Student: The target is a histidine kinase from Rhodospirillaceae, possibly just one domain of it: MIKRRSFLILSTVILLFGSLGGARAEEFGTRDDAKAMVEKAATFLKAQGKEKALAEFSNPKGQFIDRDLYIIAYSLDGIRLSHPYNPKLVGKTVTDVTDFDGKQYGLEIIQTAKTKGTGWVDYKFTDPVTKKMADKSLYVQKVDDTILGCGIYKR

The starting minibinder is: SEMMESFAEMLEKIINGETTVEEGSEKFAEKFGLDKKEAKLKAMIYAGIYEQMGPKALEEALKELEEEAKKYQ

The two are predicted to dock like this:
């Protein structure tokens, strides 16, 4: 005899784990696009100054929004300095965040930029278009006391 | 549904820093007899929607999930 609680759990489990929202096909940024976006952002930062650049990176209708690409800035000690879609994340530490597999990708972003100047950081993250966990690659570049990043999903 | 309400409550706690993804998803999985890895995955997906797209996008995504659940009633 199936208990009432067990029946409800089984049904809801299937719905929560069996079907996540529909995928939408959109034109997506490539690794070259992400790198070019970071280089554009670095030039803007050097030319216009940090305050103006951070405001522009945080503008959801700004020049650093292209399809699924956007710029995120971090301090050298791992504080998020900008976000175009979620201003509540600004000022929060990223060095302790981990991905689904336990990778401390926030720390790796900071360390890669500080030790290598530029590089790619791979981790698992939510693809906002498909609403599924996906492989993401973030191109990072250190510019003076700021780290710039732009990510793409391996679709 | 009770599971959907509990899931949304867990996400709110994660977002507010009242629990972690690990701790919150484990309690959710134990309450409903779910696989812990799958519960963690779902929690991280929806917390990631909030992180990337903000609170309105999360609300819309949760409504879509609930509407999809109604198709199986």
């Amino acid at each position: 005899m199936i208990k009432r609680r067990s029946f409800l759990i089984l049904s809801t489990v299937i719905l929560l784990f069996g079907s996540l929202g529909g995928a939408r096909a959109e034109e997506f940024g490539t690794r070259d696009d992400a790198k070019a976006m970071v280089e554009k952002a670095a030039t803007f930062l050097k030319a216009q100054g940090k305050e103006k650049a951070l405001a522009e990176f945080s503008n959801p209708k700004g020049q650093f929004i292209d399809r699924d690409l956007y710029i995120i800035a971090y301090s050298l000690d791992g504080i998020r300095l900008s976000h175009p879609y979620n201003p509540k994340l600004v000022g929060k530490t990223v060095t302790d965040v981990t991905d689904f597999d336990g990778k401390q990708y926030g720390l790796e972003i900071i360390q890669t930029a500080k030790t290598k100047g530029t590089g790619w950081v791979d981790y698992k993250f939510t693809d906002p278009v498909t609403k599924k966990m996906a492989d993401k690659s973030l191109y990072v570049q250190k510019v003076d006391d700021t780290i710039l990043g732009c990510g793409i999903y391996k679709r | 549904s009770e599971m959907m309400e509990s899931f949304a409550e867990m996400l709110e706690k994660i977002i507010n820093g009242e629990t972690t993804v690990e701790e919150g998803s484990e309690k959710f999985a134990e309450k409903f007899g779910l696989d812990k890895k799958e519960a963690k995955l779902k929690a991280m997906i929806y917390a990631g929607i909030y992180e990337q797209m903000g609170p309105k996008a999360l609300e819309e995504a949760l409504k879509e999930l609930e509407e999809e659940a109604k198709k199986y009633q």

Tutor: Every structure and binding outcome here comes from prediction, not measurement.

Student: Is a variant with the binder's Leu41 to Met, Tyr50 to Asp and Glu68 to Pro predicted to strengthen or weaken binding?

Tutor: Predicted to weaken it, so the starting design stays. Leu41, in the binder's third helix, packs against the target's Phe100 and Met133, while Met41 reaches only Phe100. Asp50 keeps Tyr50's backbone hydrogen bond to the target's Asn86. Position 68 has no steady contact, but proline may disturb the fourth helix. The binder shifts on the target, and any of these edits could be responsible.

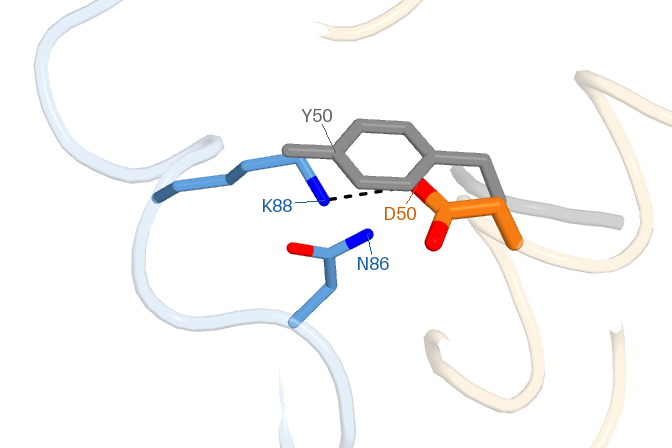
Tyr50 to Asp near Asn86 and Lys88, with the old side chain gray, the new one orange and the target's residues blue. The close-ups each come from a single predicted structure, whose polar contacts are dashed; the text counts only contacts that most of the models share.

Student: Does Met53 to Lys retain, exceed or fall short of the starting design's binding?

Tutor: It is predicted to exceed it, and becomes the best design so far. Both residues, at the end of the third helix, pack against the target's Pro128, so the contacts don't explain the gain. Lysine may suit a partly exposed spot, with a carbon chain for packing and a charged tip for water.

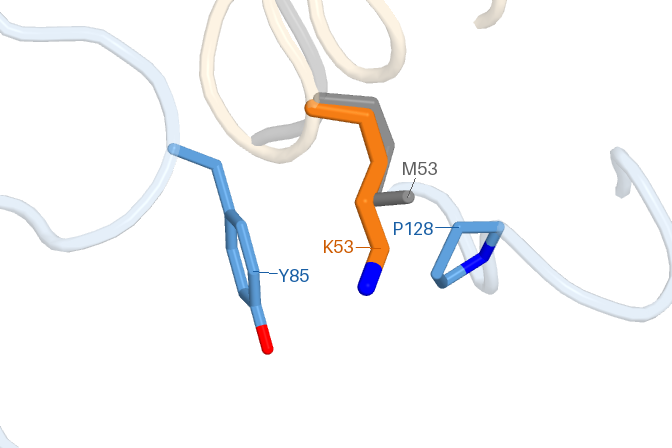
Met53 to Lys beside the target's Tyr85 and Pro128.

Student: Do Gly48 to Asp, Lys53 to Tyr and Ala61 to Glu weaken or strengthen binding?

Tutor: They weaken it in the prediction. Gly48 only grazes the target's Phe125 and Thr126, whereas Asp48 packs against both and hydrogen bonds to Thr126. Tyr53 still meets Pro128, and Glu61 gains a salt bridge to the target's Lys131. However, the binder's Met44 and Ile45 lose their backbone hydrogen bonds to Thr126. Perhaps a side chain at 48 pushes the helix off that strand.

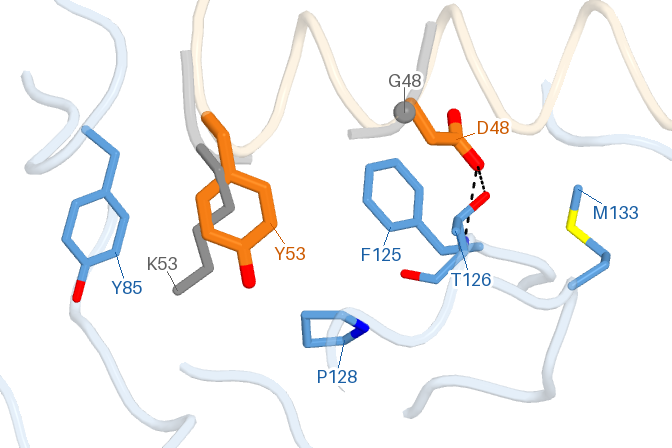
Gly48 to Asp and Lys53 to Tyr, with the target's Phe125, Thr126 and Pro128.

Student: After Leu41 to Phe and Pro55 to Asp, how well does it bind?

Tutor: Probably less well than before, by the prediction. Phe41 touches the same target residues as leucine, Phe100 and Met133. In the fourth helix, Asp55 forms a salt bridge to the target's Lys88, where proline had no steady contact. That looks favorable, so the bulky ring is a suspect, though this pair can't settle it.

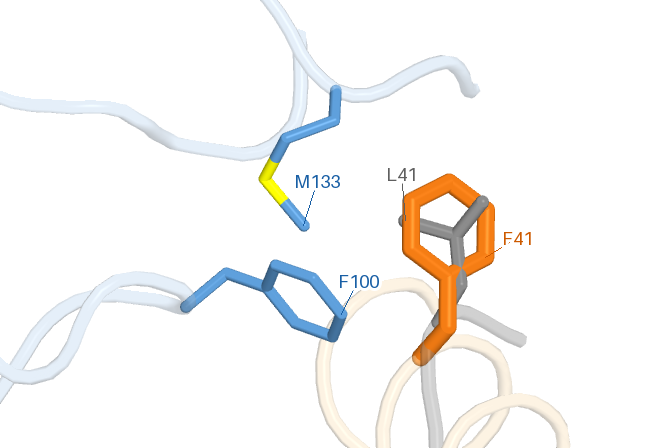
Leu41 to Phe against the target's Phe100 and Met133.

Student: Are Lys37 to Glu, Tyr50 to Phe and Ala61 to Ile predicted to help or hurt?

Tutor: Predicted to hurt. Lys37 lies against the target's Phe100, which the shorter glutamate only brushes. Phe50 keeps the backbone bond to the target's Asn86 but loses tyrosine's packing there, and Ile61 loses alanine's faint touch on Lys131. New contacts elsewhere apparently don't compensate.

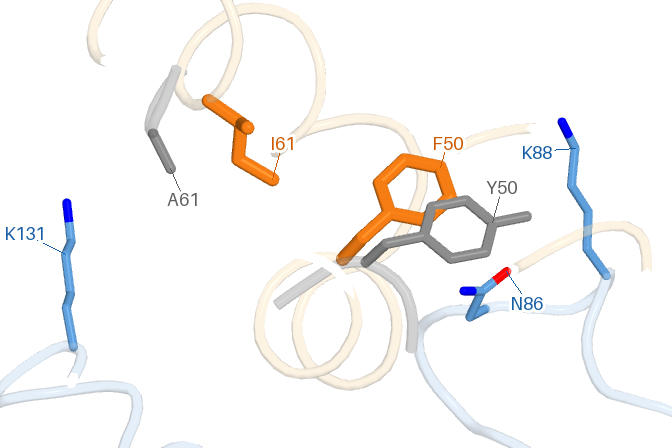
Tyr50 to Phe and Ala61 to Ile, with the target's Asn86, Lys88 and Lys131.

Student: How does Leu41 to Phe with Glu51 to Asp compare with the best design so far?

Tutor: It falls far short in the prediction, with no reliable bound arrangement. In the best design so far, Glu51 forms a salt bridge to the target's Arg80, makes a backbone hydrogen bond to His83 and packs against Leu89 and Phe125. Shortening it while enlarging residue 41 may disturb both ends of the helix's contact surface.

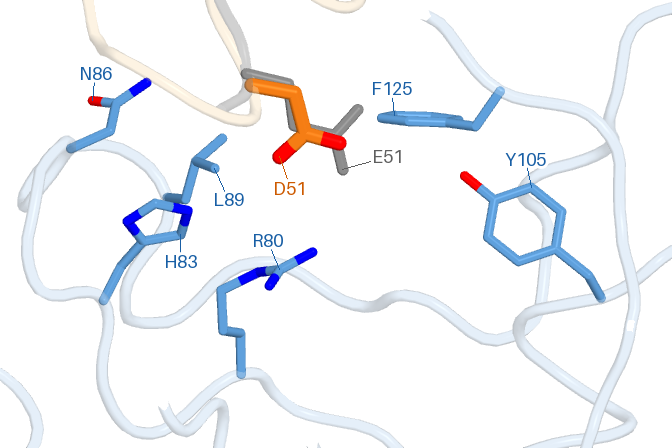
Glu51 to Asp among the target's Arg80, His83, Leu89 and Phe125.

Student: Do Ile14 to Val and Pro55 to Asp weaken or strengthen binding?

Tutor: They strengthen predicted binding, and both are carried forward. Position 14, in the first helix, has no steady target contact either way. Asp55 again pairs with the target's Lys88, this time with Leu41 intact. That salt bridge is the likelier cause, although valine could contribute through the binder's fold.

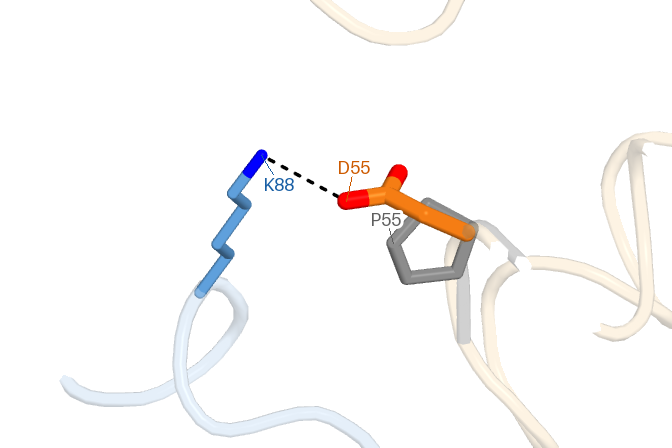
Pro55 to Asp by the target's Lys88, with the old binder laid onto the new pose.

Student: How well does it bind after Leu41 to Phe, Ile49 to Val and Lys53 to Glu?

Tutor: Probably far less well, as the prediction finds no convincing complex. Ile49 had packed against the target's Thr126 and Lys131, and Lys53 against Pro128. Trimming one, reversing the other's charge and enlarging residue 41 alters much of the binding face, so the cause can't be singled out.

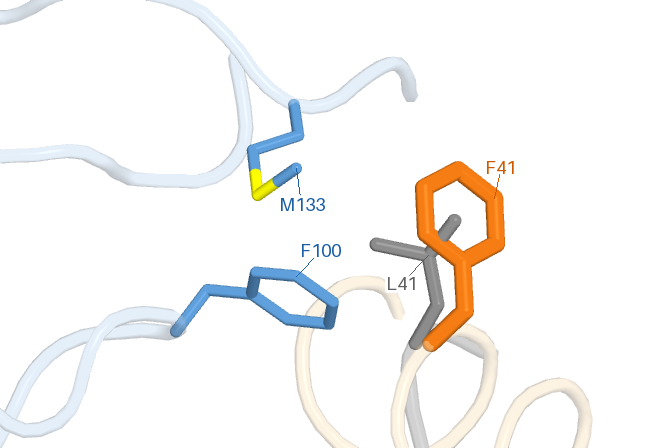
Leu41 to Phe, with the target's Phe100 and Met133.

Student: Is Leu41 to Phe alone predicted to strengthen or weaken binding?

Tutor: Predicted to weaken it. The ring still meets the target's Phe100 and Met133, but the binder's Lys37 loses its packing on Phe100, and its Met44 loses Asp99. I infer that leucine fits this hydrophobic patch, while the larger, stiffer ring displaces its neighbors.

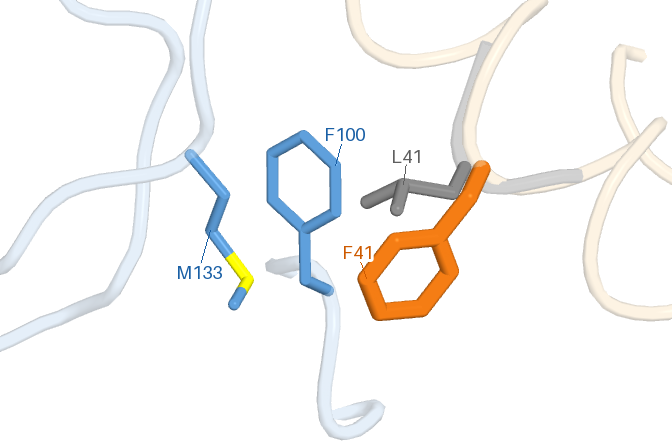
Leu41 to Phe on its own, beside the target's Phe100 and Met133.

Student: Does Lys42 to Gln retain, exceed or fall short of the binding of the best design so far?

Tutor: It retains about the same predicted binding, and isn't adopted. Although position 42 lies in the third helix, neither residue makes steady contact with the target, so its charge seems to matter little.

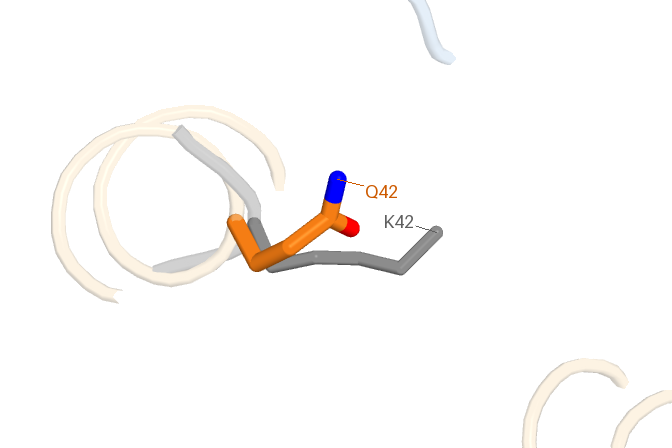
Lys42 to Gln, with no target residue close enough to draw.

Student: Does Lys42 to Gln, together with Ala47 to Leu and Glu51 to Asp, weaken or strengthen binding?

Tutor: It strengthens binding in the prediction, giving a new best design so far. Gln42 and Leu47 make no steady target contact, and Asp51 keeps glutamate's partners on the target, Arg80, His83, Leu89 and Phe125. The contacts therefore don't explain the gain. Since Gln42 was neutral alone, leucine may steady the binder, or the shorter acid may fit more snugly. Evidently Asp51 can be accommodated, despite the earlier result with Phe41.

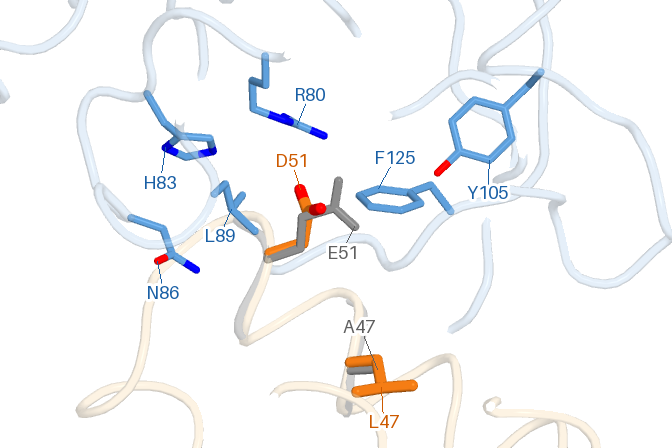
Glu51 to Asp and Ala47 to Leu, with the target's Arg80, His83, Leu89 and Phe125.

Student: After Lys40 to Trp and Gly48 to Ile, how well does it bind?

Tutor: Probably much less well, with no dependable pose predicted. Lys40 had rested on the target's Phe100, and Gly48 sat close to Phe125 and Thr126. Both edits add bulk where the helix meets the target, and either could prevent it from seating.

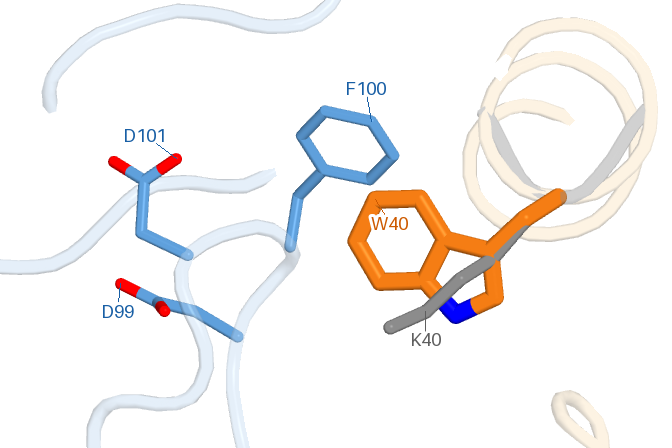
Lys40 to Trp near the target's Asp99, Phe100 and Asp101, with the variant laid onto the earlier design's pose.

Student: Is reverting Gln42 to Lys, Asp51 to Glu and Asp55 to Pro predicted to strengthen or weaken binding?

Tutor: Predicted to weaken it. Position 42 remains out of contact and Glu51 keeps the same partners. Pro55, however, gives up the salt bridge to the target's Lys88 and only skims Asn86, while the binder's Tyr50 stops packing on Asn86. This supports a role for Asp55 without isolating it.

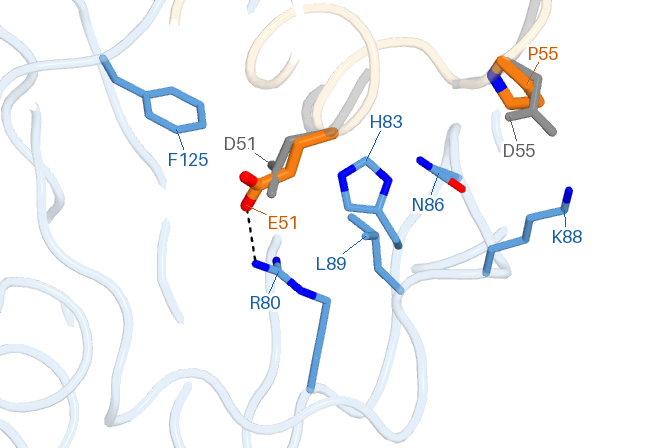
Asp51 to Glu and Asp55 to Pro, with the target's Arg80, His83, Asn86 and Lys88.

Student: Where do Glu38 to Asp, Leu41 to Phe and Lys63 to Glu stand against the best design so far?

Tutor: They fall short in predicted binding. Asp38 gains only a glancing contact with the target's Phe7, and position 63 has no steady contact either way. Phe41 still meets the target's Phe100 and Met133, but its predicted cost when tried alone makes it the likeliest cause.

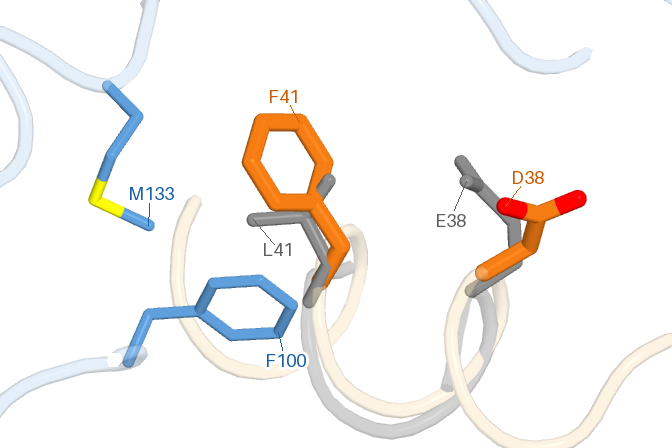
Leu41 to Phe and Glu38 to Asp, with the target's Phe100 and Met133.

Student: Do Asp51 to Asn and Gln52 to Ala weaken or strengthen binding?

Tutor: They weaken it, as modelled. Uncharged Asn51 loses the salt bridge to the target's Arg80 and the packing on Phe125. Gln52 had hydrogen bonded to the target's Tyr153 and Thr126 backbone while packing on Phe125 and Pro128, and alanine keeps only Pro128. Both losses plausibly matter.

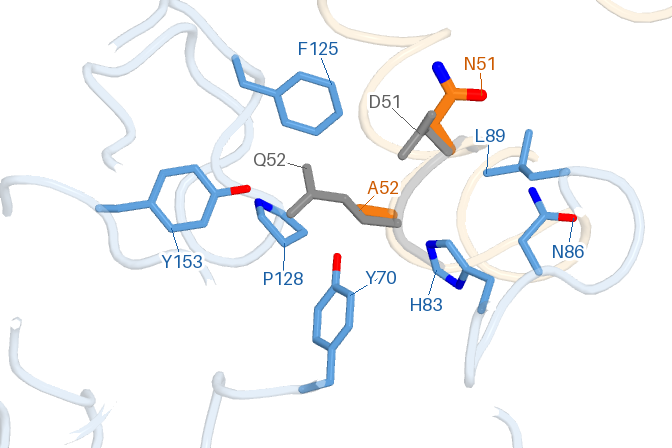
Gln52 to Ala and Asp51 to Asn, with the target's His83, Phe125, Pro128 and Tyr153.

Student: How well does it bind after Gly48 to Ile, Tyr50 to Ala and Glu64 to Lys?

Tutor: Probably far less well, since the prediction can't place it with confidence. Ile48 may crowd the target's Phe125 and Thr126, and Ala50 lacks the ring that packed on Asn86. Glu64, in the fourth helix, had a salt bridge to the target's Lys131, which another lysine would tend to repel. Any of these could contribute.

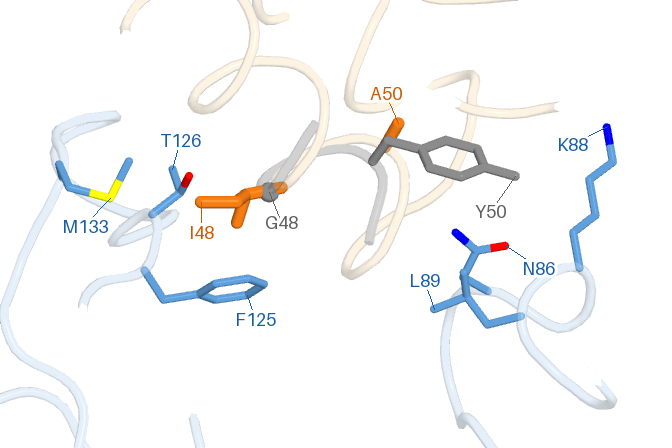
Gly48 to Ile and Tyr50 to Ala near the target's Asn86, Phe125 and Thr126, with the variant laid onto the earlier design's pose.

Student: Is Leu41 to Phe with Glu64 to Ala predicted to strengthen or weaken binding?

Tutor: Predicted to weaken it. Ala64 loses the salt bridge to the target's Lys131, while Phe41 stays against Phe100 and Met133. Because Phe41 is unfavorable alone, this says little about what the bridge is worth.

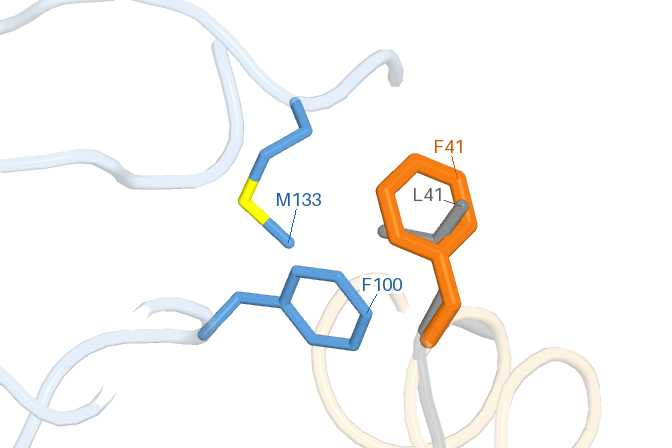
Leu41 to Phe next to the target's Phe100 and Met133.

Student: Do Gly54 to Ala and Glu64 to Asp retain, exceed or fall short of the current binding?

Tutor: They fall far short in the prediction, leaving no trustworthy pose. Gly54 sits in the loop between the third and fourth helices, lightly touching the target's Tyr85 and Asn86. That turn may need glycine's flexibility or small size, and Asp64 may be too short to reach the target's Lys131. Even conservative edits can be costly together.

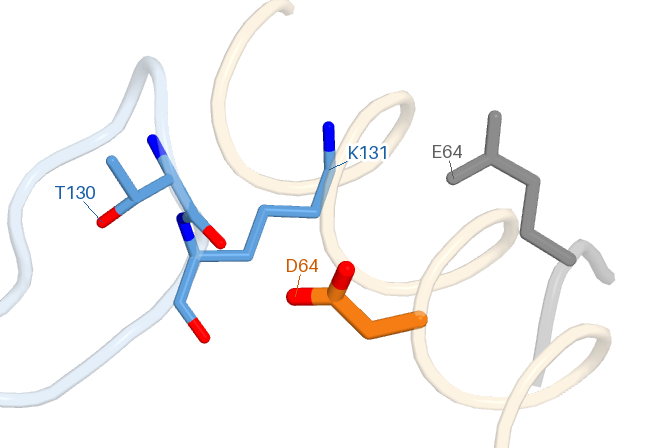
Glu64 to Asp near the target's Thr130 and Lys131, with the variant laid onto the earlier design's pose.

Student: Do Met44 to Ala and Asp55 to Leu weaken or strengthen binding?

Tutor: They greatly weaken predicted binding. Met44 had packed on the target's Asp99 and Phe100 and made a backbone hydrogen bond to Thr126, but alanine keeps only Phe100. Leu55 cannot pair with the target's Lys88. The binder's Lys37 also loses Phe100, and its Asp51 loses Arg80, suggesting the whole helix sits differently.

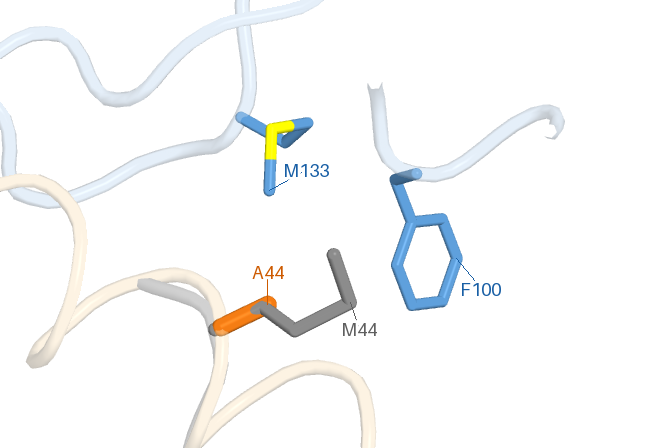
Met44 to Ala by the target's Phe100 and Met133, with the old binder laid onto the new pose.

Student: Which design is best overall?

Tutor: The one carrying Ile14 to Val, Lys42 to Gln, Ala47 to Leu, Glu51 to Asp, Met53 to Lys and Pro55 to Asp. It is predicted to bind far better than the start, with a confidently modelled interface.

Its sequence is: SEMMESFAEMLEKVINGETTVEEGSEKFAEKFGLDKKEAKLQAMIYLGIYDQKGDKALEEALKELEEEAKKYQ

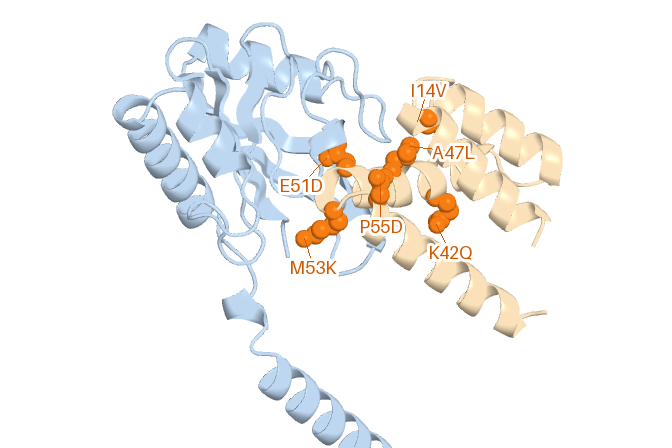
The final complex, with the target pale blue, the binder pale orange and the side chains that differ from the start as orange spheres.

Student: What does this target want from a binder?

Tutor: The predictions favor a closely seated third helix. At one end, the binder's Lys37, Lys40, Leu41 and Met44 pack around the target's Phe100, with medium-sized leucine preferred at 41. In the middle, Met44 and Ile45 make backbone bonds to the target's Thr126, Ile49 packs on Lys131, and glycine leaves room at 48. At the other end, they favor Tyr50 against the target's Asn86, an acid at 51 for Arg80, Gln52 for hydrogen bonds to Thr126 and Tyr153, and Lys53 against Pro128. From the fourth helix, Asp55 and Glu64 pair with the target's Lys88 and Lys131.

The predictions argue against phenylalanine at 41 and, less firmly because those edits came in groups, against replacing Gly48 or Gly54, shrinking Met44 or Gln52, or removing the charges that form the salt bridges.